Designing a minibinder against a Pseudomonadota restriction endonuclease

The starting design is a helical minibinder of 67 residues that lies against a mostly helical surface of its target, a restriction endonuclease from Pseudomonadota. All structures and binding outcomes described here are computed, and none is measured.

Target sequence: MSEVESNTNVIENTTTSSQLDVIVRTAMKAIASEIAKNPRCLRDIEWRDLERVMREVFELLGFTTELTRSGKDGGFDIRLESKEHGETHVFLVEIKHWLASGKKPGSNVLSSLVDVVAKVGGKTKGILLSSSGFTRDILNGRTEIEQHTVRIAGRNKIVSLCQNYLESVEGVWTPTTSLSEMLLEGSD

Starting binder sequence: EKIIYSEEEIEKLEEDMKEIKGENEDLYFVLRIIFRFFLRYRRKGDVDRAIKLFEILKEVADEFKSQ

Here is the predicted structure of the unmutated complex.
Amino acid sequence: MSEVESNTNVIENTTTSSQLDVIVRTAMKAIASEIAKNPRCLRDIEWRDLERVMREVFELLGFTTELTRSGKDGGFDIRLESKEHGETHVFLVEIKHWLASGKKPGSNVLSSLVDVVAKVGGKTKGILLSSSGFTRDILNGRTEIEQHTVRIAGRNKIVSLCQNYLESVEGVWTPTTSLSEMLLEGSD
Amino acid sequence: EKIIYSEEEIEKLEEDMKEIKGENEDLYFVLRIIFRFFLRYRRKGDVDRAIKLFEILKEVADEFKSQ
Repeated sequence: MSEVESNTNVIENTTTSSQLDVIVRTAMKAIASEIAKNPRCLRDIEWRDLERVMREVFELLGFTTELTRSGKDGGFDIRLESKEHGETHVFLVEIKHWLASGKKPGSNVLSSLVDVVAKVGGKTKGILLSSSGFTRDILNGRTEIEQHTVRIAGRNKIVSLCQNYLESVEGVWTPTTSLSEMLLEGSD
Repeated sequence: EKIIYSEEEIEKLEEDMKEIKGENEDLYFVLRIIFRFFLRYRRKGDVDRAIKLFEILKEVADEFKSQ
């Protein structure tokens, strides 16, 4: 029985892909719901898995995404792209998920991402997302150039992105601002 | 203070997830996250949340097998 079903690959893009998408979306909805309702559950997610979850969130919200392969592009996890009013916006997202250890990213982590973003050039911006927050050095000591080059956002931003994901899955989410503005909202 | 889901029920779900891992790694990673949430809530005695998550795991696994 199951072997016959798997041998119907000729029609896969229409029927099988649609059902598999529903299955994956149901599971992702459950994850996003738990993060939004009980952010402490982030401690039970491995850092690689959080990167995958956030990529799926960004994809549904409307970004084109690309995960960074280890050792090749170095210094960030996800490349986001949106096209808005004929202009392309690029964001390099670094996720620090050190909640289990209680460590927080500080000036060295920020400076590394600033350097990566500056190397790419143009209007590219960085986003440093941390599930555990930031050291006082970052919060109180960033230069204007660093702040314009890389924005920082904590657990609350991860939660709000998951909330936007849930609203989008329910079909009730309509952005009141551009994708790039929504992404930068609540960041510093 | 209730102990929900027998060891047999949990083992059956784990077997189903192991089969999914061999066929769809992306779906397996999502189920693994939900399963860890379930185990935590079950251990803490948060029955309502544990039941909700187990039913989602079972629904997803059953739906995948019916493909």

The binder's second helix supplies most of the interface. Its Leu27, Val30, Ile33 and Ile34 cover a nonpolar strip that includes target Ile23, Val24, Ala27 and Ile31, while its Arg32 and Arg40 form salt bridges with target Asp49 and Asp44. The third helix and the tail run alongside, following the target from Glu34 back to Gln19.

Trial 1. F37A shortens binder Phe37, whose ring rests against target Glu34, Cys41, Asp44 and Ile45. The variant ranks far worse than the starting design, which remains the running best. No reliable binding position emerges, probably because a methyl group leaves most of the ring's space empty.

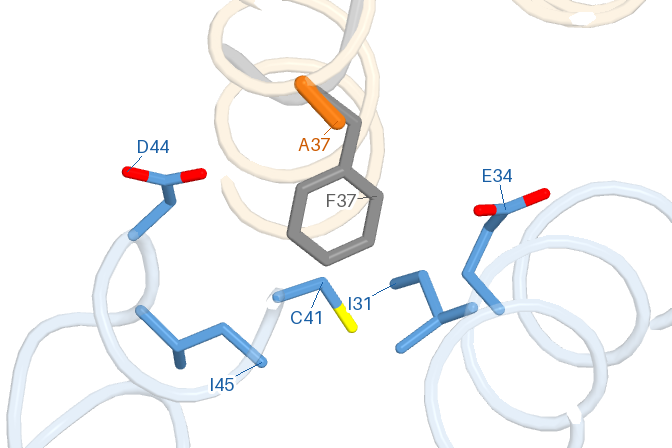
F37A laid onto the earlier design's pose near target Ile31, Glu34, Cys41, Asp44 and Ile45, with the old side chain gray, the new one orange and target residues blue. Only one of the repeated predictions is pictured each time, with dashes for its possible hydrogen bonds; the text counts only contacts that most of the models share.

Trial 2. I33V+R49I+F64Q changes binder Ile33, which touches target Ile31, Ile45 and Asp49; binder Arg49, which grazes target Asn38; and binder Phe64, which meets target Leu20. The variant is predicted to bind far worse and is dropped. Its placement is uncertain. Reduced nonpolar contact at positions 33 and 64 could be responsible, but the three effects cannot be separated.

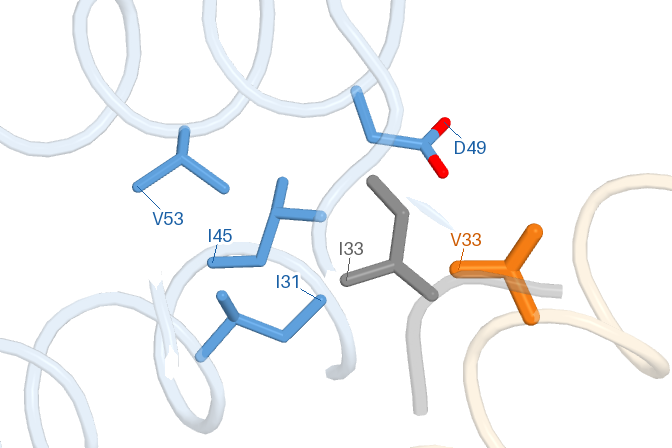
I33V with target Ile31, Ile45, Asp49 and Val53.

Trial 3. R36Y replaces binder Arg36, which hydrogen-bonds to the backbone of target Asp44. This substitution is expected to reduce affinity sharply and is not kept. The complex cannot be modelled with confidence. A flexible, positive side chain plausibly suits this acidic edge better than a rigid, neutral ring.

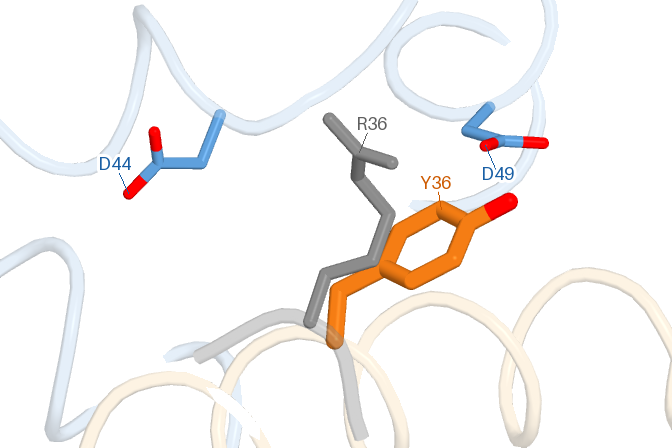
R36Y with target Asp44 and Asp49.

Trial 4. E1Q+F29W alters binder Glu1, which has no lasting target contact, and binder Phe29, which lies against target Asp49, Arg52 and Val53. The modelled interface improves, making this the running best. Trp29 keeps target Arg52 and Val53 and trades Asp49 for Glu56, while Gln1 remains uninvolved. Contact with the indole ring is the likelier cause, though neither substitution is tried alone.

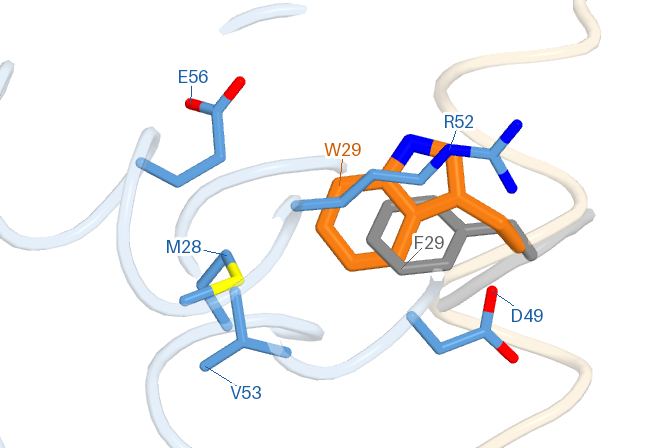
F29W with target Met28, Asp49, Arg52, Val53 and Glu56.

Trial 5. F37M puts a flexible chain in place of binder Phe37, which now touches target Ile31 as well as Glu34, Cys41, Asp44 and Ile45. It scores below the running best, so Phe37 stays. Met37 misses target Asp44 and Ile45, and binder Trp29 loses target Val53 and Glu56. Methionine apparently fills this site better than alanine but less fully than phenylalanine.

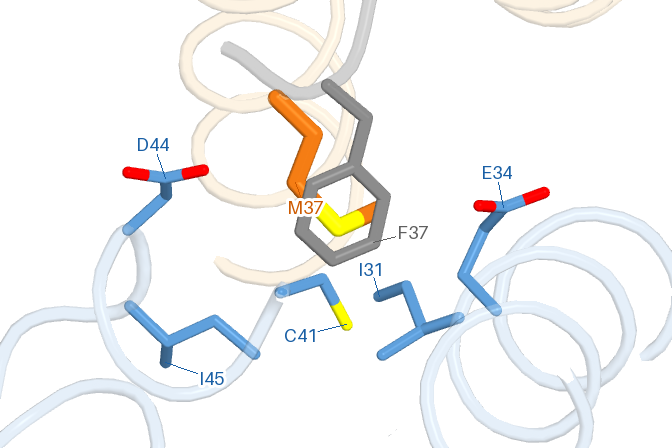
F37M with target Ile31, Glu34, Cys41, Asp44 and Ile45.

Trial 6. D26F replaces binder Asp26, which makes no consistent contact with the target. The variant is predicted to bind better and becomes the running best. Phe26 settles against target Val24 and Arg52, and binder Arg32 no longer sits close to the like charge of Arg52. The ring probably extends the buried surface, since it can cover both a valine and an arginine's long side chain.

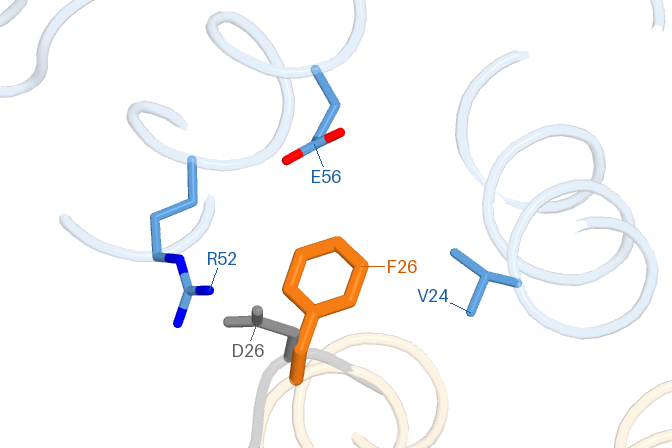
D26F with target Val24, Arg52 and Glu56.

Trial 7. I33H brings an imidazole to binder position 33, where isoleucine contacts target Ile31, Ile45 and Asp49. The design ranks far worse, and Ile33 is retained. No dependable arrangement of the complex is found. A flat, polar ring is likely a poor match for the target isoleucines, and the loss in trial 2, which includes valine here, is compatible with a need for a close nonpolar fit.

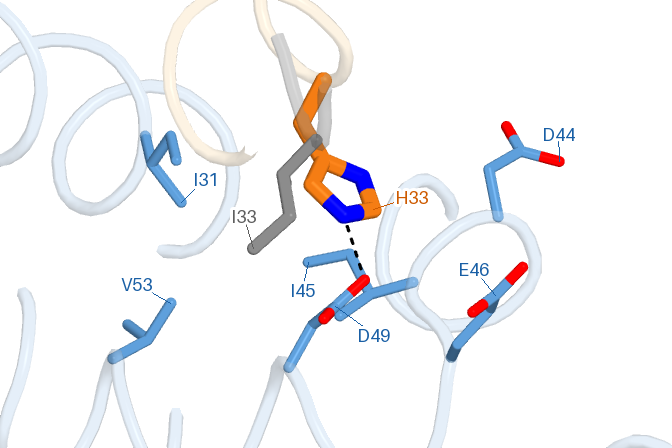
I33H with target Ile31, Asp44, Ile45, Glu46, Asp49 and Val53.

Trial 8. I51S changes binder Ile51, a third-helix residue with no regular target partner. Predicted affinity is essentially unchanged, and the running best stands. Ser51 also stays clear of the target, which probably explains the indifference. Elsewhere, binder Arg36 loses its contact with target Glu46.

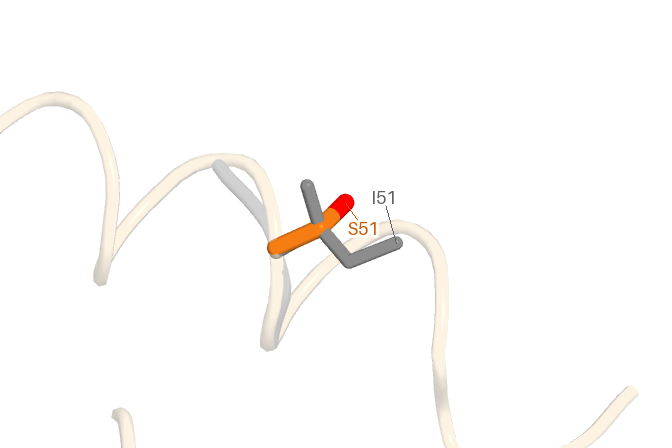
I51S, with no target residue near enough to be drawn.

Trial 9. L27Y enlarges binder Leu27, which sits against target Ile23 and Val24. The modelled interface deteriorates, and the substitution is discarded. Tyr27 touches target Leu20 and Val24 and hydrogen-bonds to Asp21, but leaves Ile23. Binder Leu53 and Ile56 also lose target Glu34 and Ala30, respectively. The bulkier ring may shift the binder enough to outweigh the new hydrogen bond.

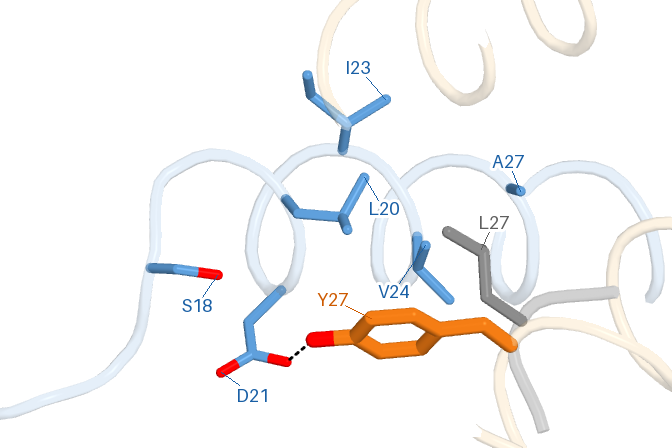
L27Y with target Ser18, Leu20, Asp21, Ile23, Val24 and Ala27.

Trial 10. Q67L changes the binder's last residue, Gln67, which only brushes target Thr16, Gln19 and Ile23. The substitution is expected to enhance affinity and joins the running best. Leu67 makes fuller contact with those residues and adds target Leu20. A nonpolar side chain likely shields Leu20 and Ile23 from water better than an amide does.

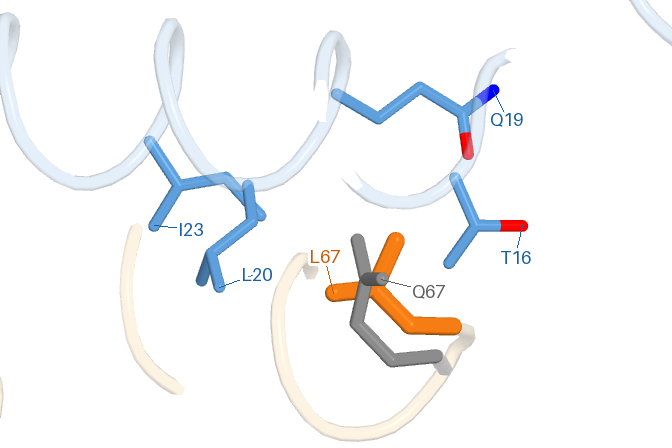
Q67L with target Thr16, Gln19, Leu20 and Ile23.

Trial 11. E19K reverses the charge of binder Glu19, in the first helix and without a steady partner on the target. The variant scores level with the running best and is not adopted. Lys19 finds no partner either, so the charge here seems to matter little.

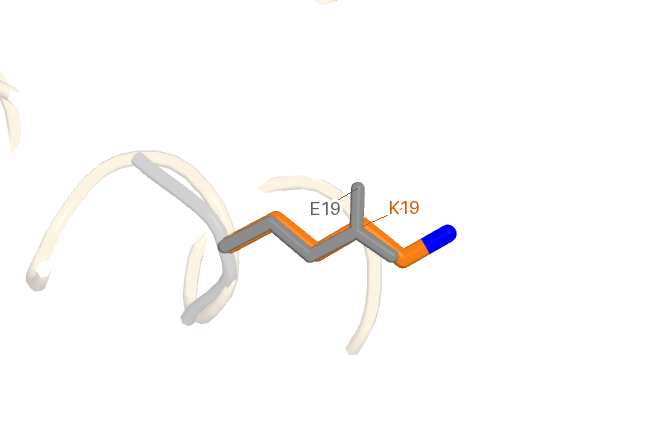
E19K, with no target residue near enough to be drawn.

Trial 12. F37Y+Y41E+E63L alters binder Phe37, seated among target Ile31, Glu34, Cys41, Asp44 and Ile45; binder Tyr41, hydrogen-bonded to target Glu34 and Asn38; and binder Glu63, beside target Ile23. The combination scores far below the running best and is set aside. It yields no trustworthy binding geometry. The added hydroxyl may crowd the Phe37 site, and Glu41 may repel target Glu34, but no single substitution can be blamed.

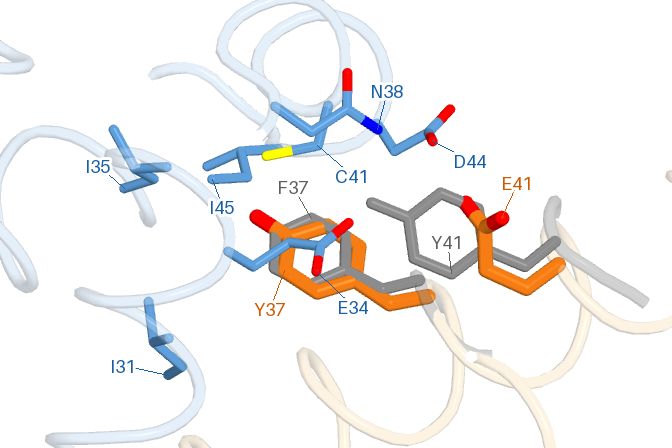
F37Y+Y41E with target Ile31, Glu34, Ile35, Asn38, Cys41, Asp44 and Ile45.

Trial 13. E63F places a ring at binder position 63, where glutamate touches target Ile23. The result ranks worse, so Glu63 stays. Phe63 contacts target Gln19 and Ile23, but binder Leu67 loses Ile23 and binder Val60 loses target Thr26. The ring seems to displace its neighbours' contacts, a cost that a regained salt bridge between binder Arg32 and target Asp49 does not offset.

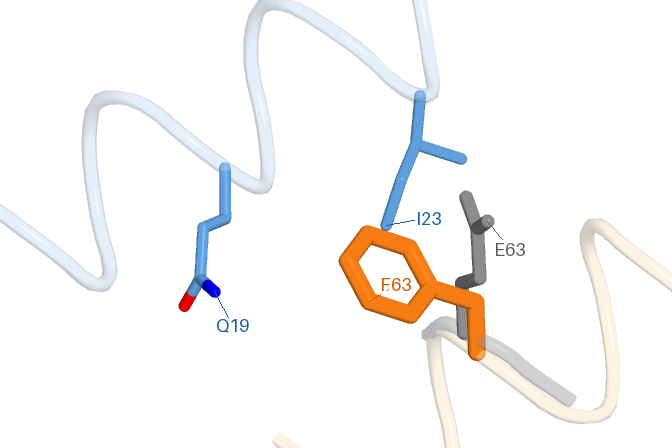
E63F with target Gln19 and Ile23.

Trial 14. Y28G+W29M+V30L changes consecutive binder residues. Tyr28 has no lasting target contact, Trp29 touches target Asp49, Arg52 and Val53 and hydrogen-bonds to Asp49, and Val30 meets target Ala27, Met28 and Ile31. The modelled interface improves, and all three substitutions enter the running best. Gly28 makes no contact, Met29 keeps target Asp49 and Arg52, and Leu30 keeps valine's partners. Binder Glu25 gains a salt bridge with target Arg52. That pairing, or fuller packing by leucine, may explain the gain, but the individual contributions are unknown.

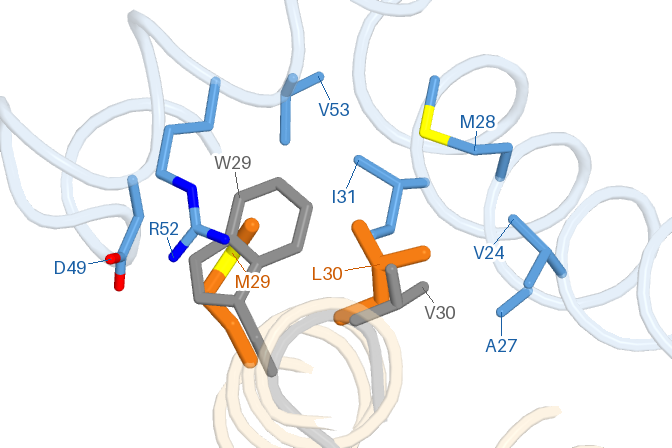
W29M+V30L with target Val24, Ala27, Met28, Ile31, Asp49, Arg52 and Val53.

Trial 15. F64Y adds a hydroxyl to binder Phe64, which leans on target Leu20. Predicted binding is about the same, and Phe64 is kept. Tyr64 makes the same contact, suggesting that the ring does the work and the hydroxyl adds little.

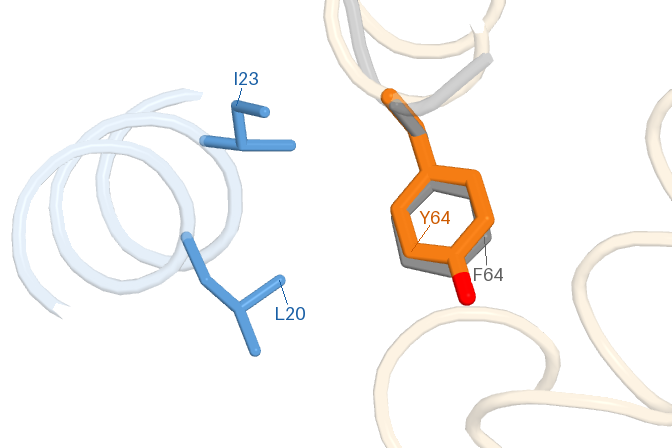
F64Y with target Leu20 and Ile23.

The best design overall comes from trial 14 and differs from the start by E1Q+D26F+Y28G+F29M+V30L+Q67L. It ranks far better than the starting design, and its interface is predicted with confidence.

Final binder sequence: QKIIYSEEEIEKLEEDMKEIKGENEFLGMLLRIIFRFFLRYRRKGDVDRAIKLFEILKEVADEFKSL

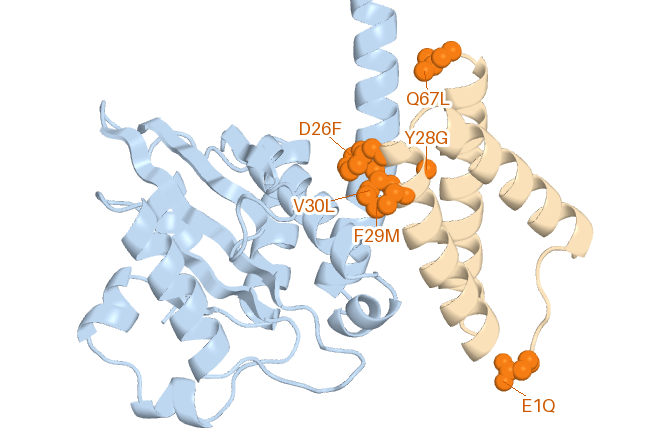
The whole final complex, with the target pale blue, the binder pale orange and side chains that differ from the start as orange spheres.

Against this target, the predictions favor a closely fitted nonpolar core on the binder's second helix. Phe37 fills the site around target Cys41 and Ile45, Ile33 meets target Ile31 and Ile45, and the aliphatic Leu27, Leu30 and Ile34 cover the strip from target Ile23 to Ile31. Binder Leu53, Ile56 and Val60 flank this core. Extending nonpolar coverage is favored at both binder Phe26, by target Val24 and Arg52, and binder Leu67, by target Leu20 and Ile23. Position 29 accepts an aromatic ring or methionine, and position 64 either phenylalanine or tyrosine.

Around the rim, the best model has complementary polar groups: binder Arg36 and Arg40 by target Asp44, binder Glu25 by target Arg52, and binder Tyr41 bonded to target Glu34 and Asn38. The predictions argue against shrinking Phe37 or making it flexible, against a polar ring at binder position 33, and against tyrosine at 27 or 36 and phenylalanine at 63. The substitutions tried at binder positions 19 and 51, away from the contact surface, offer no predicted gain.